Side-chain replacements in a nanobody designed against holo-ACP synthase

The target is holo-ACP synthase from Buchnera aphidicola.

Target sequence: MCIFGIGIDIVEIKRIRKIAFRLGDKLALRILSEAEQKEFLFQKNKISFLAKYFSIKEAASKALGMGIQKKISFKNFQIEKDSLGKPKLNLFKEAKKIALLNKIKFIHVSFTDEKSYVSAIVIMEK

Starting nanobody, numbered sequentially along the chain: QVQLVESGGGLVQAGGSLRLSCAASRRDFHHYSMAWFRQAPGKEREFVAKIGGSDLSTTYGDSVKGRFTISRDNAEYLVYLQMDSLKPEDTAVYYCAAIFMGSDEVIESEFDYWGQGTQVTVSS

A model of the two together, with the target as the first chain:
Amino acid sequence: MCIFGIGIDIVEIKRIRKIAFRLGDKLALRILSEAEQKEFLFQKNKISFLAKYFSIKEAASKALGMGIQKKISFKNFQIEKDSLGKPKLNLFKEAKKIALLNKIKFIHVSFTDEKSYVSAIVIMEK
Amino acid sequence: QVQLVESGGGLVQAGGSLRLSCAASRRDFHHYSMAWFRQAPGKEREFVAKIGGSDLSTTYGDSVKGRFTISRDNAEYLVYLQMDSLKPEDTAVYYCAAIFMGSDEVIESEFDYWGQGTQVTVSS
């Protein structure tokens, strides 16, 4: 086994809050898949949820190791929880195609948050 | 917060070329889609081009498609607009603007940060 790619991202929560205040529901529509939008409706801390999902998807995009010519939108990613509550990343569309072609077998996701920041890491293994 | 500074404007003959630059002041530059807008005297501000942060996707206004090229250098926090085959109708003040993530639909009022603009004048 070897590591295909690693991605990391950090986002300031107050930045997300400011943008969400201005854009309303449009920000959630940009970050979240349809399934995630349903989950979002029941979240107590909506801004933290958005910040977390944004950072995970940014890290996932970076981990795919995309060259300067590849376009991987957040629509390619959906985050679910496993039975232990750990985030699991599912790939769709072009991201799934790239993962299959490169024989990516495992995708690991972890995040941490602080009062002001959320950081996420994504590791993709062959 | 995000400061945007345009440069590279000037006077050019019709058919000529010009390259505009926009320097951004923040390390999270790659979280932002960057766009160019322009405003000719007496007209509404018009969308010119947009480039995504991480995905580098590009979108162009109909009047400039095929003639203008937007690009970015995330390491140096720069956005460029290469303008070729310039026409007198391209005369305007060109503004650099930034929006967090962005979408396929370009809505001017959603852009958070704007530069002060740089003048482009195309003579016949």

All structures and binding changes described here are computed predictions, not measurements.

Round 1 changes the binder's CDR3 with E to D at position 110 and D to Y at position 112. Under these replacements, predicted binding is far worse. In the starting design, binder E110 lies against target L23 and forms salt bridges with target K26 and R30, while binder D112 pairs with target R22. The variant cannot be placed reliably, but shortening one acid and removing the other probably weakens the match to this basic patch. The starting design remains the template, the best design so far.

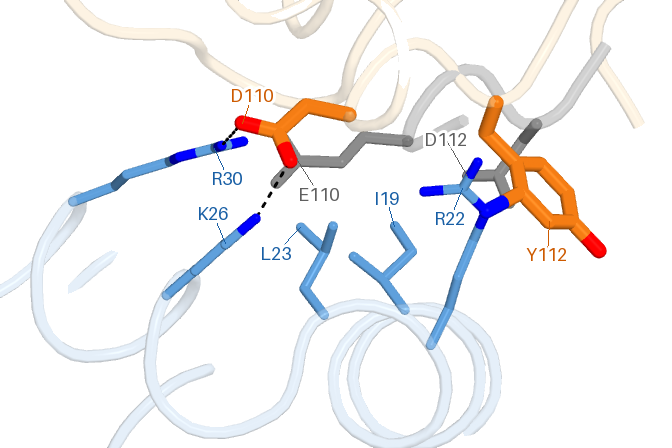
E to D at 110 and D to Y at 112 near target R22, K26 and R30, with old side chains gray, new ones orange and target residues blue. Only one of the repeated predictions is pictured each time, with dashes for its possible hydrogen bonds; the text goes by what most predictions agree on, which may be fewer bonds.

Round 2 makes Y to N at position 32 in CDR1 and D to E at position 55 in CDR2. Per the model, the pair probably lowers affinity. Binder Y32 rests on target R15 and hydrogen-bonds to it, whereas binder D55 only grazes target K71 and I72. The new contacts are uncertain. Losing an aromatic face beside the arginine is a plausible cost, though the two effects cannot be separated.

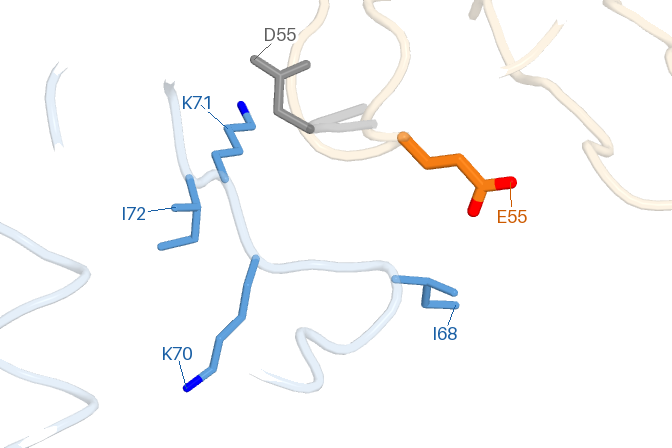
D to E at 55, overlaid on the earlier pose, with target I68, K70, K71 and I72.

Round 3 makes L to G at position 56 in CDR2 and I to P at position 107 in CDR3. Relative to the template, predicted binding is worse. Binder L56 has no stable contact, binder I107 only brushes target K26, and the variant has no dependable pose, so contacts do not explain the result. Glycine loosens a backbone and proline restricts it, and either might alter loop shape.

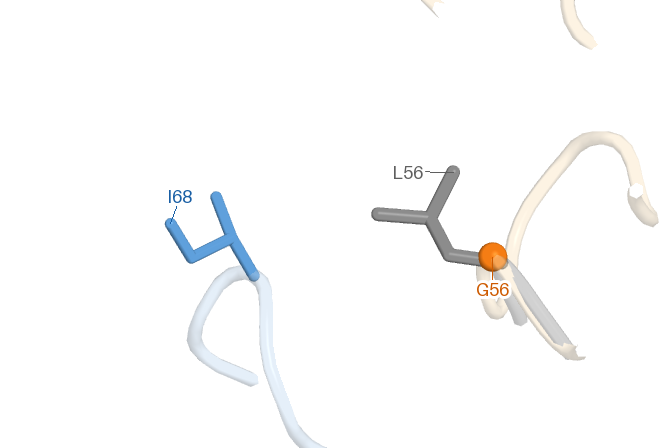
L to G at 56, overlaid on the earlier pose, with target I68.

Round 4 makes I to Y at position 99 and F to Y at position 100, both in CDR3. Placed in the template, they shift predicted binding sharply for the worse. Binder I99 scarcely reaches target R30, but binder F100 sits among target I16, I19, L27 and F54. No reliable complex emerges. A hydroxyl may be poorly tolerated on that hydrophobic surface, or the added ring at 99 may crowd the loop.

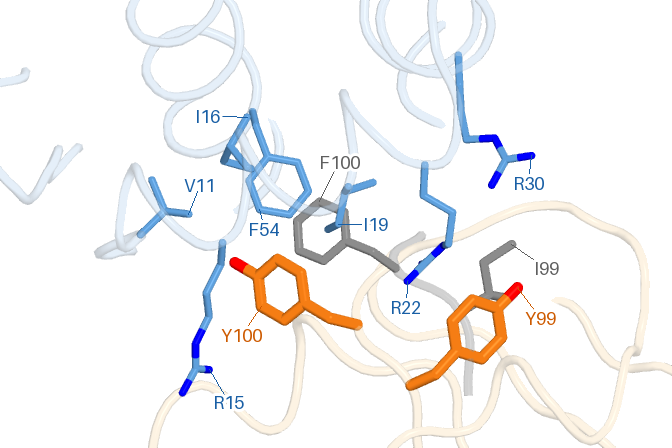
I to Y at 99 and F to Y at 100 with target I16, I19, R30 and F54.

Round 5 makes I to W at position 99 and E to W at position 110. Swapped into the template, the pair greatly impairs modelled binding. The variant's placement is unresolved, but tryptophan cannot reproduce the salt bridges from binder E110 to target K26 and R30, and two bulky rings may be hard to fit into CDR3.

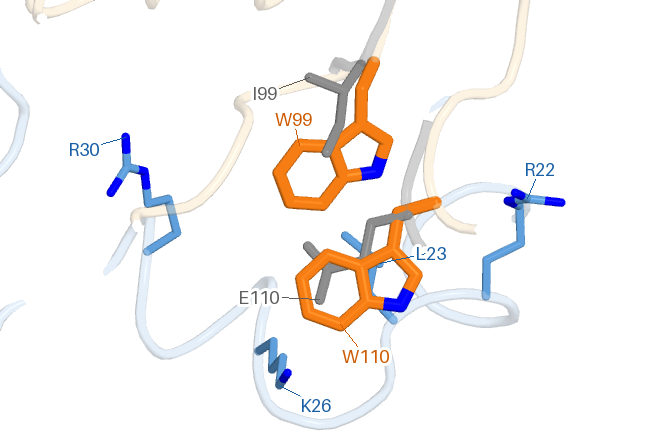
I to W at 99 and E to W at 110 with target R22, L23, K26 and R30.

Round 6 combines H to W at position 30 in CDR1 with E to D at position 110. Under this combination, binding is expected to be worse. In the template, binder H30 hydrogen-bonds to target D9 and K62. A large indole may suit those charged partners poorly, and the shorter acid at 110 has less reach, but there is no trustworthy pose to confirm either idea.

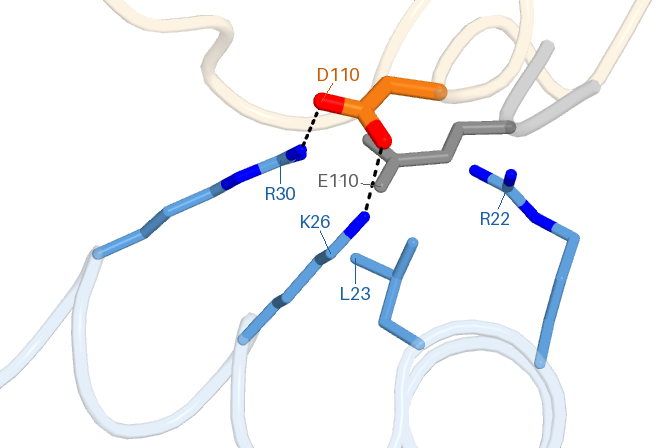
E to D at 110 with target R22, L23, K26 and R30.

Round 7 makes Y to W at position 32 and M to W at position 101 in CDR3. According to the model, affinity probably falls steeply. The flexible binder M101 fits against target R30, I31, F54 and F74, where a rigid indole may be too large. The hydroxyl of binder Y32, the residue bonded to target R15, also disappears. The new arrangement is uncertain.

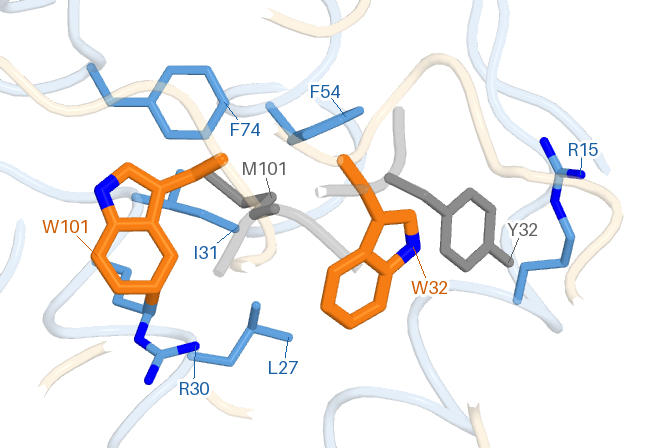
Y to W at 32 and M to W at 101 with target R15, R30, I31, F54 and F74.

Round 8 makes D to W at position 28 in CDR1. Compared with the template, predicted binding is better. The aspartate hardly meets target R15, whereas the tryptophan lies across target V11, R15, I16, I19 and F54, and covering this largely nonpolar surface probably accounts for the gain. The pose also shifts. Binder R27 now leans on target R15, and binder H30 and H31 hydrogen-bond to target E58, giving up their bonds to target D9 and, for H30, to target K62. This variant becomes the template.

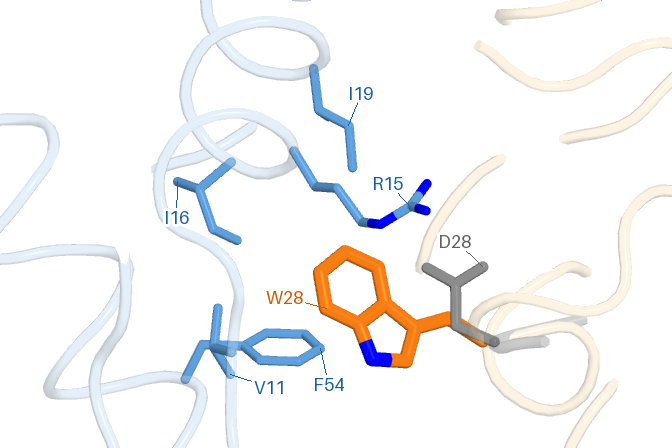
D to W at 28, with the old binder overlaid on the new pose, beside target V11, R15, I16, I19 and F54.

Round 9 makes G to I at position 53 in CDR2 and D to V at position 112. Introduced into the template, they cause a large unfavorable shift in predicted binding. Binder D112 in the current template has a salt bridge to target R30, a backbone hydrogen bond to target R22 and contact with target L23, while valine holds no lasting contact. Binder G53 only skims target I68, but the isoleucine meets target K88 and N90 in a different pose. Either the lost charge or the added bulk could displace the binder.

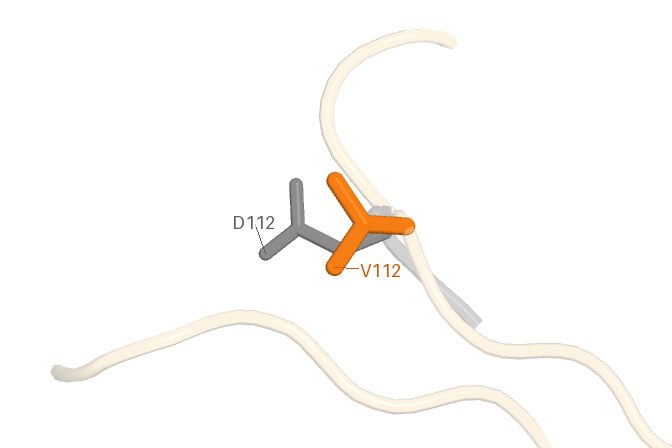
D to V at 112, with the old binder overlaid on the new pose and no target residue near enough to draw.

Round 10 makes S to A at position 54 in CDR2 and M to W at position 101. Swapped in together, they severely impair computed binding. Binder S54 bonds to target Q69 and K70 backbone to backbone, which alanine could in principle preserve. Although the variant cannot be positioned with confidence, this and round 7 suggest that tryptophan at 101 fits poorly beside target F54 and F74.

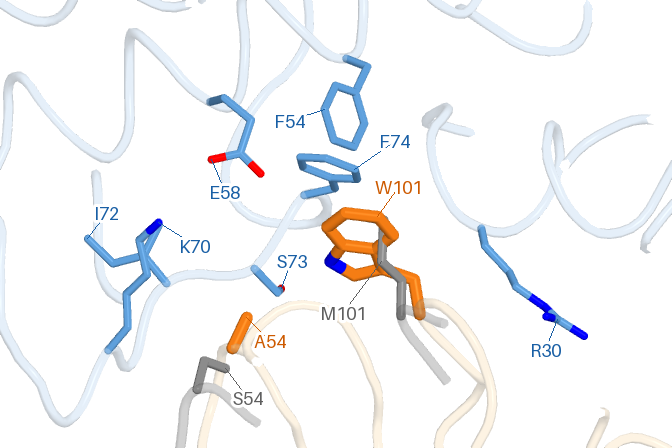
S to A at 54 and M to W at 101 with target R30, F54, K70 and F74.

Round 11 makes D to K at position 55 and M to L at position 101. With these replacements, predicted binding is better. Leucine keeps the methionine's contacts with target R30, F54 and F74 but not I31. Binder D55 is at the fringe of target Q69 and K71, and the lysine finds no steady partner, though neighboring binder L56 now rests on target Q69. The gain may come from that contact or from a less flexible hydrophobic residue at 101. Both replacements are carried forward.

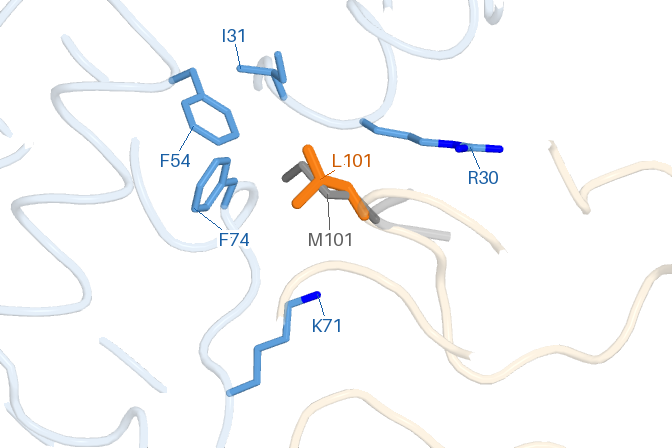
M to L at 101 with target R30, I31, F54 and F74.

Round 12 makes R to Y at position 27 in CDR1 and S to R at position 109 in CDR3. Per the model, the pair probably raises affinity. Binder R27 holds a positive charge close to target R15, whereas tyrosine keeps the packing, removes the like charge and adds a hydrogen bond. Binder position 109 makes a backbone hydrogen bond to target K26 with either side chain. The tyrosine is thus the likelier contributor, although it is not tested alone. Both enter the template.

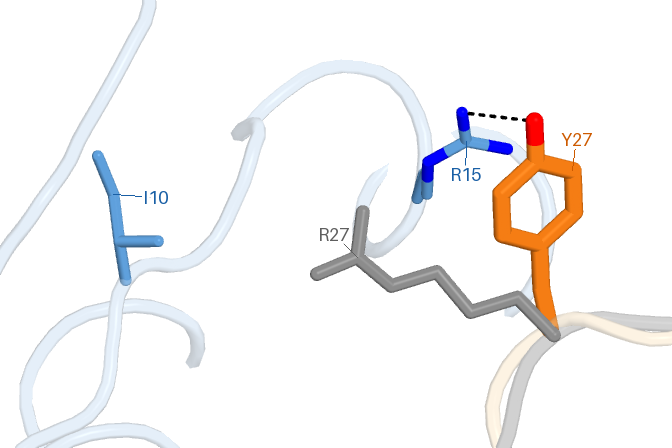
R to Y at 27 with target I10 and R15.

Round 13 makes I to Q at position 99 and F to E at position 100. Against the template, predicted binding is far worse. Binder I99 now lies against target R30, and binder F100 contacts target I19, L23, L27 and F54, with a backbone hydrogen bond to target R30. The variant has no credible pose. Burying a carboxylate in place of the ring is probably costly, even with basic residues nearby.

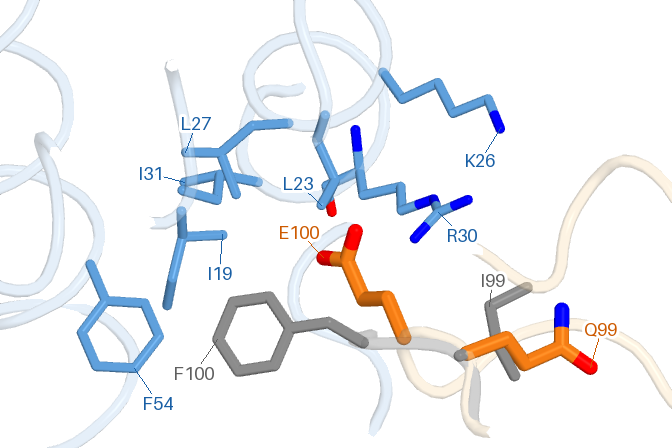
I to Q at 99 and F to E at 100, overlaid on the earlier pose, with target I19, L23, L27, R30 and F54.

Round 14 makes L to R at position 101. Placed in the template, this single replacement shifts modelled binding strongly downward. The leucine sits against target R30, F54 and F74. Where the arginine would settle is unclear, but it probably brings a long, charged side chain into a mostly hydrophobic site beside another positive charge.

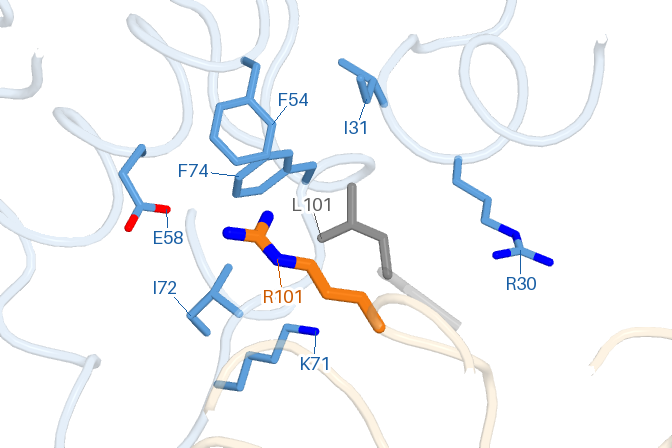
L to R at 101, overlaid on the earlier pose, with target R30, F54, E58 and F74.

Round 15 makes W to F at position 28 and Y to D at position 113 in CDR3. Swapped into the template, these changes impair predicted binding. Phenylalanine retains target R15, I19 and F54 but no longer reaches V11 or I16. Binder position 113 trades packing against target R22 and L23 for a salt bridge with R22. Binder Y32 gains a hydrogen bond to target R22, while binder D112 loses its backbone bond to that residue and binder E110 loses its salt bridge to target R30. The new polar contacts apparently do not repay these losses.

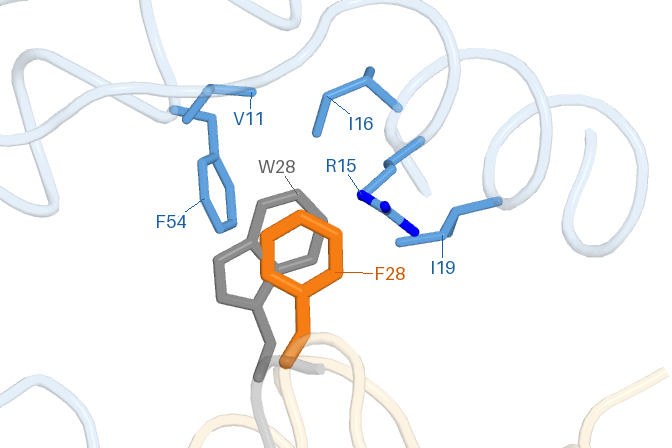
W to F at 28 with target V11, R15, I16, I19 and F54.

Round 16 makes E to D at position 110 alone. Under this replacement, predicted binding is about the same, and the template is retained. Aspartate keeps the backbone hydrogen bond to target R30 but loses the salt bridge, while binder S54 gains contact with target K70. That salt bridge seems dispensable here. The losses in rounds 1 and 6 may therefore owe more to the accompanying replacements, although the template and pose have since changed.

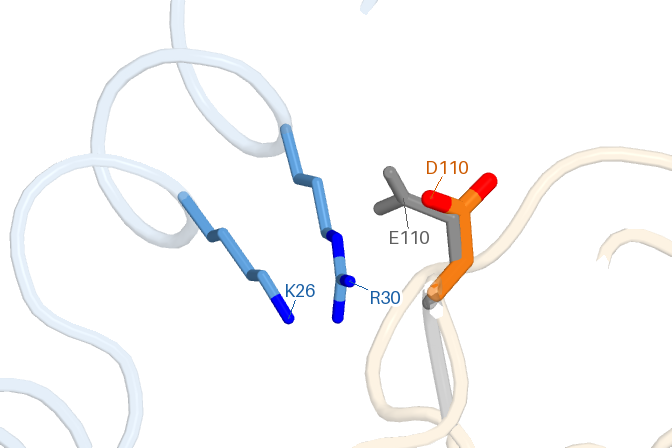
E to D at 110 with target K26 and R30.

The best design is the template from round 12, carrying Y27, W28, K55, L101 and R109. It is predicted to bind far better than the starting nanobody, and its interface is modelled with confidence.

Final sequence: QVQLVESGGGLVQAGGSLRLSCAASRYWFHHYSMAWFRQAPGKEREFVAKIGGSKLSTTYGDSVKGRFTISRDNAEYLVYLQMDSLKPEDTAVYYCAAIFLGSDEVIEREFDYWGQGTQVTVSS

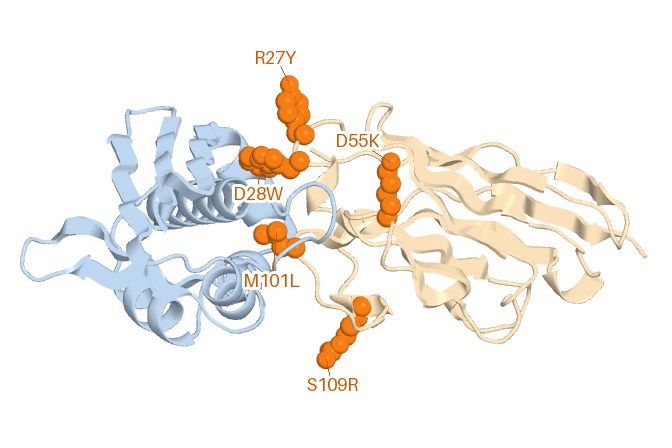
The whole final complex, with the target pale blue, the binder pale orange and side chains that differ from the start as orange spheres.

The predictions favor a binder that covers the hydrophobic surface around target F54. This calls for a large aromatic residue at binder position 28, where tryptophan reaches more of the surface than phenylalanine, a nonpolar ring at 100, and a medium-sized hydrophobic residue such as leucine at 101. Around this core, the favored design has a neutral aromatic at 27 against target R15, histidines at 30 and 31 bonded to target E58, an acid at 112 facing target K26 and R30, and tyrosine at 113 on target R22 and L23. Binder position 110 accepts either acid. The predictions most clearly disfavor arginine at 101. On the weaker evidence of paired replacements, they also argue against tryptophan at 101, polar or charged groups at 99 and 100, removal of the acid at 112, and a positive charge beside target R15.